The binder covered a largely helical surface of the bacterial ribonuclease VapC, where nonpolar side chains lay among charged ones, several of them arginines.

Target sequence: MSVLVDTTVWSELFRRTEPNAGIRNGLRLILEQGEALIFGPIRQELLSGIKHPDQCERLRKRLRAFDDLAILTEDYEEAAVMRNKCRSSGIQGSNTDFLICAVAVRLSTPIFTLDQDFELFARVLPIRLYDPSHA

The starting design was an 83-residue minibinder: SAREKFAQEIIELAKQGPRGVVNALQTYALIDLIDNQEHVLKFLEIAKKFAPEDPELGKKIKKILKKVFGDLIPEENKEWLNQ

The predicted pose of the binder on its target:
């Protein structure tokens, strides 16, 4: 089973002081039974959020354990359609959010995210959300 | 310690086969245990055992060990990685 893991989950795992044990265990279960997926926009978002150069370099090196999924032209086009559909229903999101949705639909993979906006997207878009409590 | 116990659980995951080695290395890479040479050498030994079972995953295992953990592997232990 493959799961597309967004920035919010990766960020929570990287937290040094008190990472959420449920999120850590959820990602471990994904890796035990399947595959955690990432792509370039998520990698970029993660790294650009880190101010300390030494800390950024440590994460950059560790993220090299994961290859980025290829993003197709169709993914960008579908992400735009998805954004317009959500906007018509009063639901806002970033370009990266809808790119995640488009790729997840194409690959038939659930999305593991801590961003509650994805629950709103799921009302309109044919996405599935990963529930770590039911692994 | 709690961190050492968690590291041992990840090492046990690696023993499940070539996919297990990949999964364990990816999990370990995200946990802030990066300075523990002893753990990395254990992964290397497990990787040598399982990598031949799946040539595609074997290449991925070597890539991760070299690119992510290479600084913690003594030169005398890198022979297999360079094959």
């Amino acid at each position: 089973m493959s799961v597309l893991v967004d920035t919010t989950v990766w960020s929570e795992l990287f937290r040094r002081t008190e990472p959420n044990a449920g999120i850590r265990n959820g990602l471990r279960l994904i890796l035990e039974q399947g595959e955690a997926l990432i792509f370039g926009p998520i990698r970029q978002e993660l790294l650009s959020g880190i101010k300390h150069p030494d800390q950024c370099e440590r994460l950059r090196k560790r993220l090299r354990a994961f290859d980025d999924l290829a993003i197709l032209t169709e993914d960008y086009e579908e992400a735009a359609v998805m954004r317009n559909k959500c906007r018509s229903s009063g639901i806002q999101g970033s370009n990266t959010d809808f790119l995640i949705c488009a790729v997840a639909v194409r690959l038939s993979t659930p999305i593991f995210t801590l961003d509650q906006d994805f629950e709103l997207f799921a009302r309109v878009l044919p996405i599935r959300l990963y529930d770590p409590s039911h692994a | 310690s709690a961190r050492e116990k968690f590291a041992q659980e990840i090492i046990e995951l690696a023993k499940q086969g070539p996919r297990g080695v990949v999964n364990a290395l990816q999990t370990y890479a995200l946990i802030d245990l990066i300075d523990n040479q002893e753990h990395v050498l254990k992964f290397l030994e497990i990787a040598k055992k399982f990598a031949p079972e799946d040539p595609e995953l074997g290449k991925k295992i070597k890539k991760i060990l070299k690119k992510v953990f290479g600084d913690l592997i003594p030169e005398e232990n890198k022979e297999w990685l360079n094959q």

All structures and binding outcomes were computed, and none was tested by experiment. Each mutant was made from the running best and compared with it. Below, target residues are marked as such, and all others belong to the binder.

The first mutant combined F6E in helix 1 with L33G in a loop. F6 had rested against target R24, while L33 had no lasting contact. This binder was predicted to stick better than the start and became the running best. E6 formed salt bridges with target R24 and R28, and G33 grazed target R62. Charge pairing was a plausible cause, although the mutations were not separated.

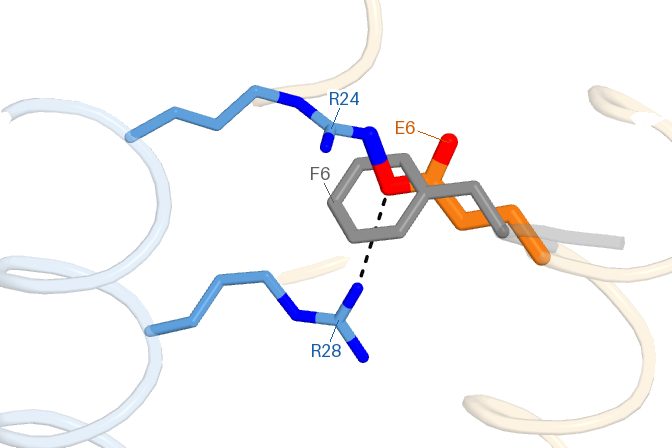
F6E beside target R24 and R28, with the old side chain gray, the new one orange and target residues blue. Throughout, dashed lines are the polar contacts of just the one model drawn; the text follows the consensus of the predictions, so the two can differ.

E9D and V68A altered a helix 1 glutamate that brushed target R28 and a helix 4 valine lying against target R64 and A65. The pair was expected to leave affinity intact. D9 made no stable contact, but A68 kept both partners, suggesting that a smaller nonpolar group sufficed.

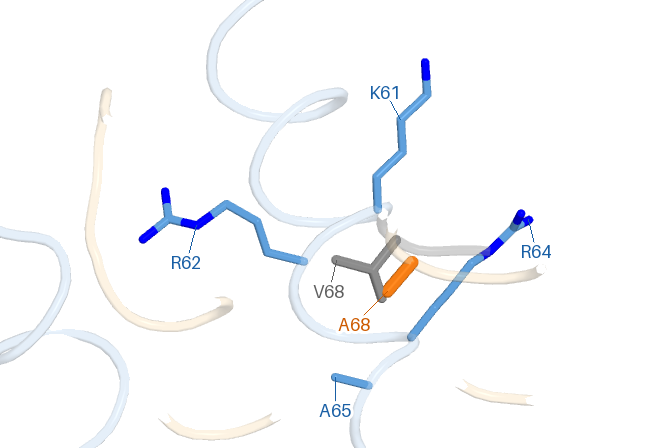
V68A with target K61, R62, R64 and A65.

L13Q in helix 1 and K67G in helix 4 replaced side chains resting on target E32 and R64, respectively. The predicted outcome was essentially no change in affinity. Q13 only skimmed target E32, as did G67 with target K61 and R64, so neither original contact seemed essential.

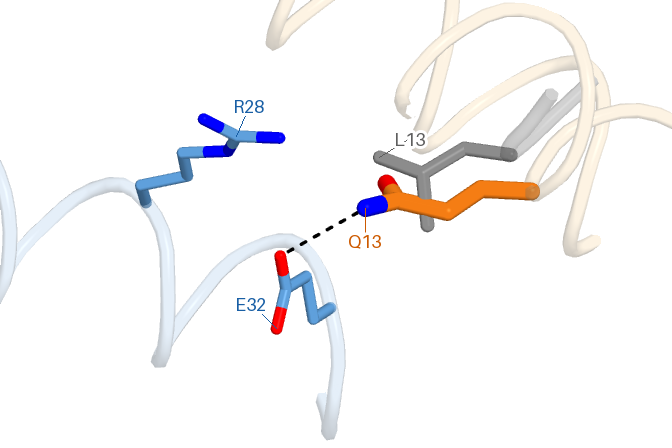
L13Q with target R28 and E32.

L13N was paired with Q26W in helix 2. L13 had touched target E32, while Q26 lay against target L31, A65 and F66 and hydrogen-bonded to that alanine's backbone. With both applied, modelled binding went down sharply. N13 grazed target R28. W26 kept the glutamine's contacts and added target E35, but N23 lost its hydrogen bond to target L31, L30 left target W10, and V68 left target R64. The bulky indole may have displaced its neighbors, though neither mutation was tested alone.

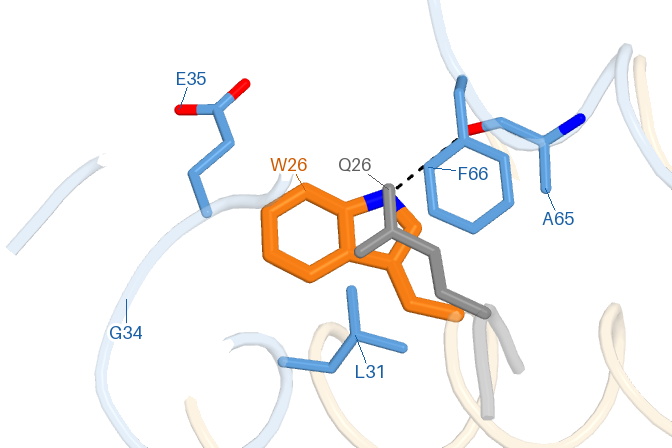
Q26W with target L31, G34, E35, A65 and F66.

I10N, at a helix 1 residue that lightly touched target R28, accompanied V68A, at the valine against target R64 and A65. The mutant was predicted to bind about the same. N10 had no persistent partner and A68 again held both contacts, consistent with a peripheral role for I10.

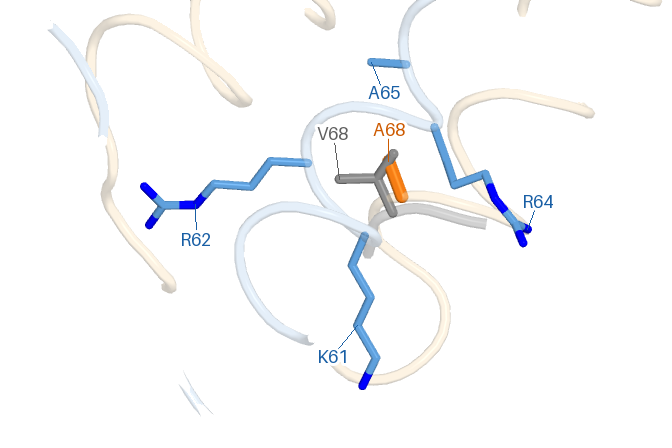
V68A beside target K61, R62, R64 and A65.

I10Q and T27Y changed two neighbors of target R28, which I10 brushed and T27 met more fully from helix 2. Relative to the running best, computed binding persisted largely unchanged. Q10 hydrogen-bonded to target E32, and Y27 to target R24 while leaning on target R28 and L31. Losses elsewhere, including the salt bridge from E6 to target R28, may have offset these gains.

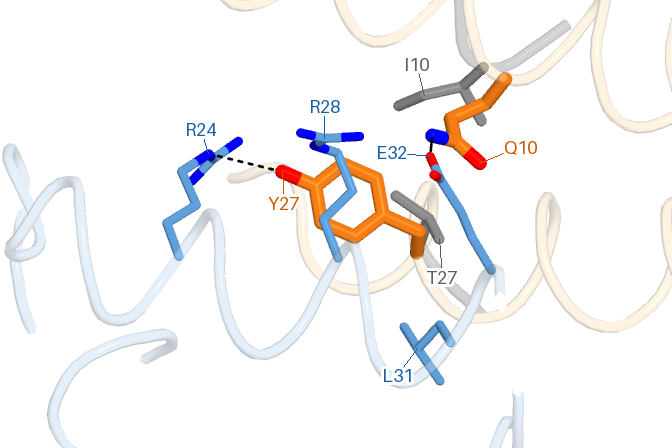
T27Y and I10Q with target R24, R28, L31 and E32.

E6W replaced the glutamate that paired with target R24 and R28. The binder bearing it was predicted to stick far worse than the running best. W6 merely lay against target R24, and D71 also lost its salt bridge to target K61. These arginines apparently favored a carboxylate over an aromatic ring, in keeping with the first mutant.

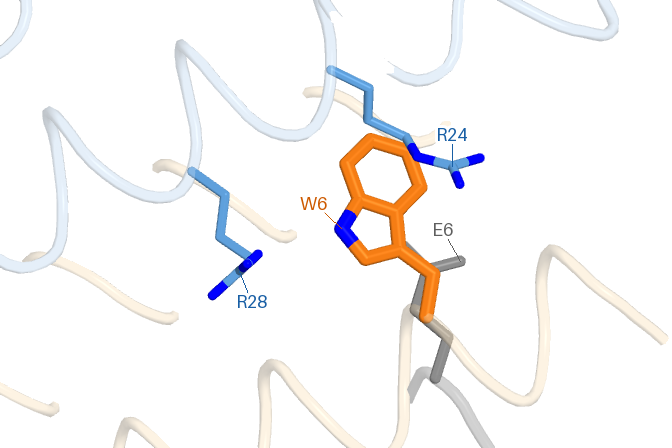
E6W with target R24 and R28.

A29N enlarged a helix 2 residue whose backbone hydrogen-bonded to target R62. It was expected to lower affinity greatly. N29 kept that bond, added one to the arginine's backbone and pressed against target R62 and A65. However, L30 parted from target W10 and F66, and I31 lost its backbone bond to target R62. The larger side chain probably kept the helix from seating closely.

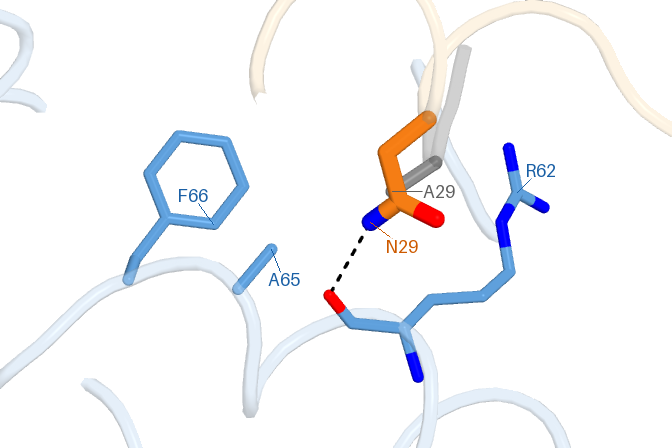
A29N with target R62, A65 and F66.

L13S shortened the leucine resting on target E32. The prediction was for little change in affinity. S13 made no lasting contact, implying that a leucine against this charged side chain contributed little.

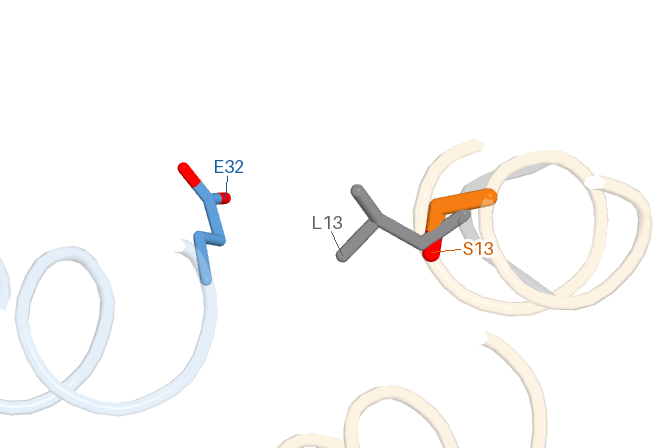
L13S with target E32.

L13Y put an aromatic ring in place of the same leucine beside target E32. When it was applied, modelled binding stayed flat. Y13 retained the contact and hydrogen-bonded to that glutamate's backbone, so the position seemed tolerant of both size and polarity.

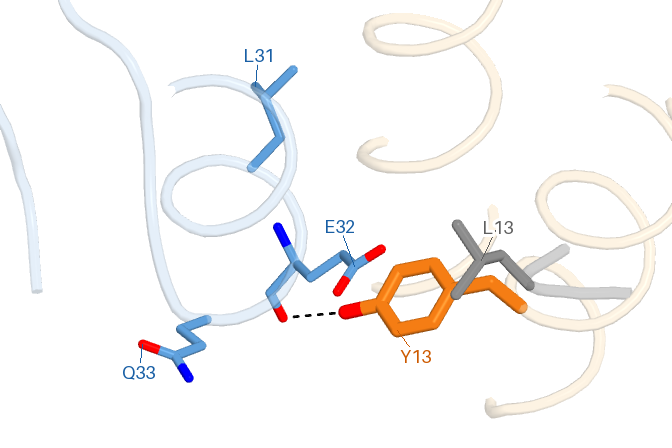
L13Y with target L31, E32 and Q33.

V68D introduced a charge where valine met target R64 and A65. With it in place, the binder was predicted to bind much worse. D68 kept target R64 but lost target A65, and N23 separated from target L31. Despite the basic residues nearby, stripping water from a carboxylate at this close contact was probably costly.

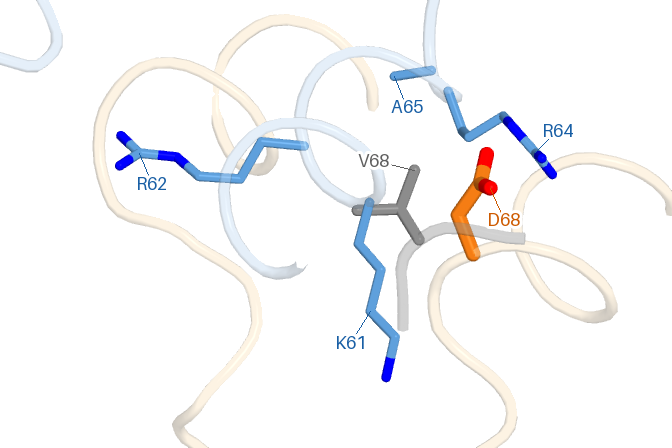
V68D with target K61, R62, R64 and A65.

I64P placed proline in helix 4, where isoleucine touched target A65. Computed binding remained comparable to that of the running best. P64 had no stable contact, while E9 gained a salt bridge to target R28 and T27 shifted toward target L31 and E32. These adjustments may have compensated, although the contacts did not explain why a residue that often disrupts helices was tolerated.

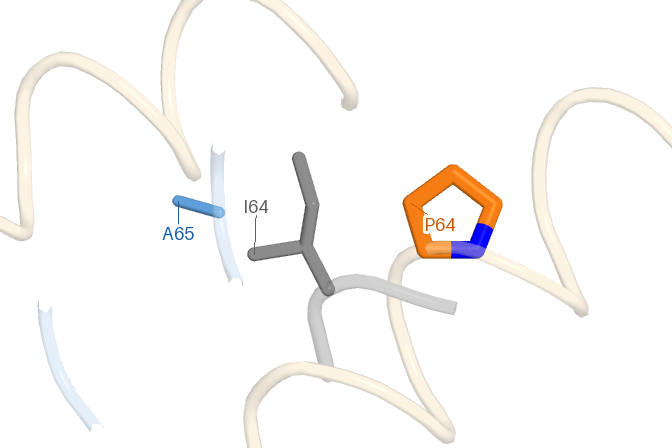
I64P with target A65.

N23I replaced a helix 2 asparagine that lay against target L31 and hydrogen-bonded to its backbone. This binder was predicted to stick about as well as the running best. I23 settled against target L31 and E32, perhaps trading the hydrogen bond for nonpolar contact of similar value.

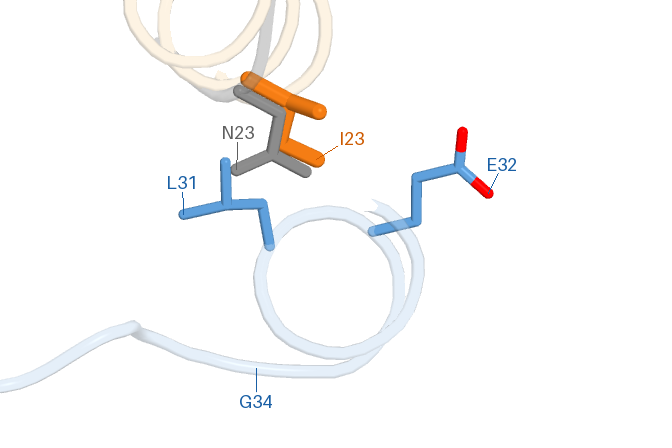
N23I with target L31, E32 and G34.

V68Y enlarged the valine adjoining target R64 and A65. The mutation was expected to lower affinity. Y68 reached target K61 and R62 as well, but L30 lost target W10 and F66, and I31 lost its backbone bond to target R62. As with A29N, extra local contact seemed to come at the expense of the fit of helix 2.

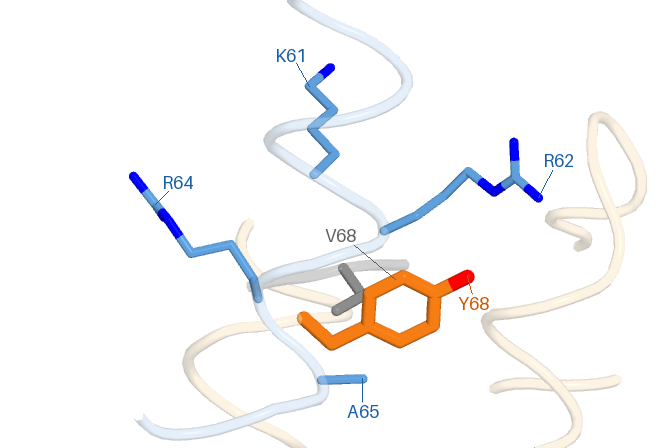
V68Y with target K61, R62, R64 and A65.

K67G, now alone, removed the lysine side chain lying along target R64. The predicted outcome was no appreciable change in affinity. G67 scarcely reached the arginine, and the lost packing may have been balanced by relief of repulsion between like charges.

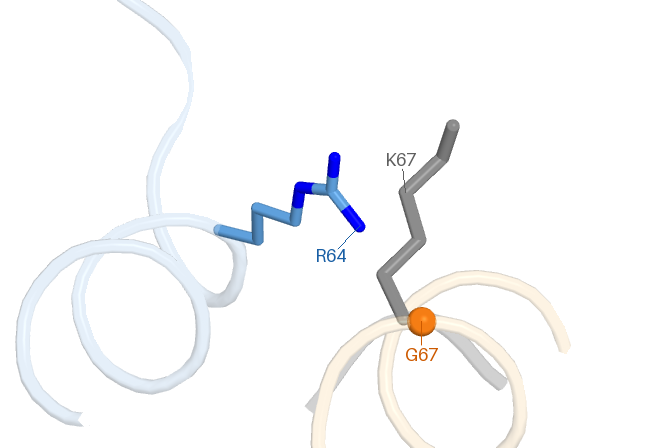
K67G with target R64.

K67D reversed the charge of that same lysine against target R64. Modelled binding went up, and this mutant became the running best. The binder's D67 only brushed target K61 and R64. Elsewhere, E9 paired with target R28, and T27 took over from N23 in touching and hydrogen-bonding to target L31. Because glycine had made little difference, the gain plausibly came from longer-range attraction to the basic patch.

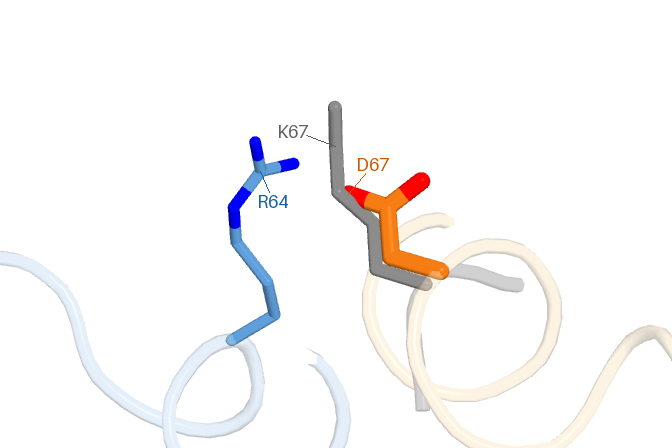
K67D with target R64.

K60Y changed a helix 4 lysine that grazed target D67. The resulting binder was predicted to bind about the same. Y60 lay against target D67 and hydrogen-bonded to the backbones of target A65 and D67. These bonds may only have replaced comparable ones to water.

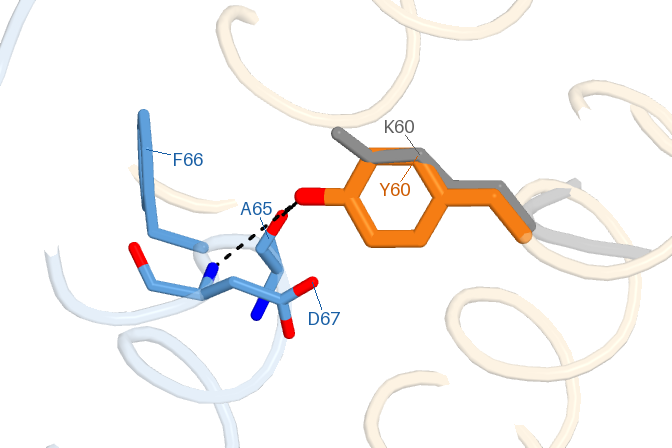
K60Y with target A65, F66 and D67.

L30I altered a helix 2 leucine that nestled against target W10, L13, F14 and F66 and bonded through its backbone to target R62. Predicted binding improved relative to the running best, and the mutation was kept. I30 exchanged target L13 for target L31 and retained the other contacts, while I31 also left target L13. Isoleucine's branching nearer the backbone probably suited the shape of this hydrophobic patch.

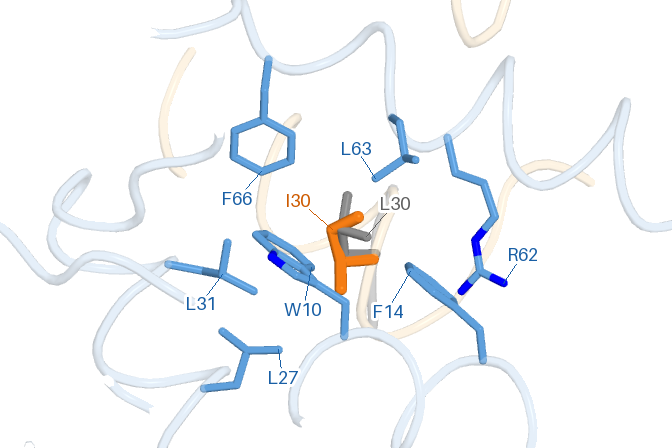
L30I with target W10, F14, L27, L31, R62, L63 and F66.

The best design overall carried F6E, L30I, L33G and K67D. Its interface was modelled with confidence, and it was predicted to bind far better than the start.

Final sequence: SAREKEAQEIIELAKQGPRGVVNALQTYAIIDGIDNQEHVLKFLEIAKKFAPEDPELGKKIKKILKDVFGDLIPEENKEWLNQ

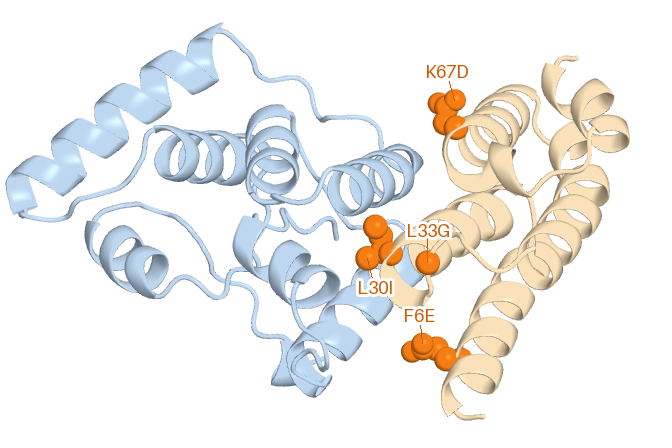
The final complex, with the target pale blue, the binder pale orange and side chains that differ from the start as orange spheres.

Taken together, the predictions favored a closely seated helix 2 flanked by acidic residues. At its center, isoleucine was preferred to leucine at position 30, against target W10, F14, L31 and F66. A small alanine suited position 29 beside target R62, and Q26 and T27 supplied hydrogen bonds to the target backbone. Around this core, the favored residues were glutamate at position 6, facing target R24 and R28, and aspartate at position 67, near target K61 and R64. E9, D35 and D71 added salt bridges to target R28, R58 and K61, respectively. Position 68 called for a small nonpolar side chain, valine or alanine, whereas positions 10, 13, 23, 60 and 64 tolerated substitution without predicted benefit.

The predictions disfavored tryptophan at position 6, asparagine at 29, aspartate or tyrosine at 68, and Q26W together with L13N. Added contacts were not expected to help when they drew residue 30 away from the target's aromatic patch.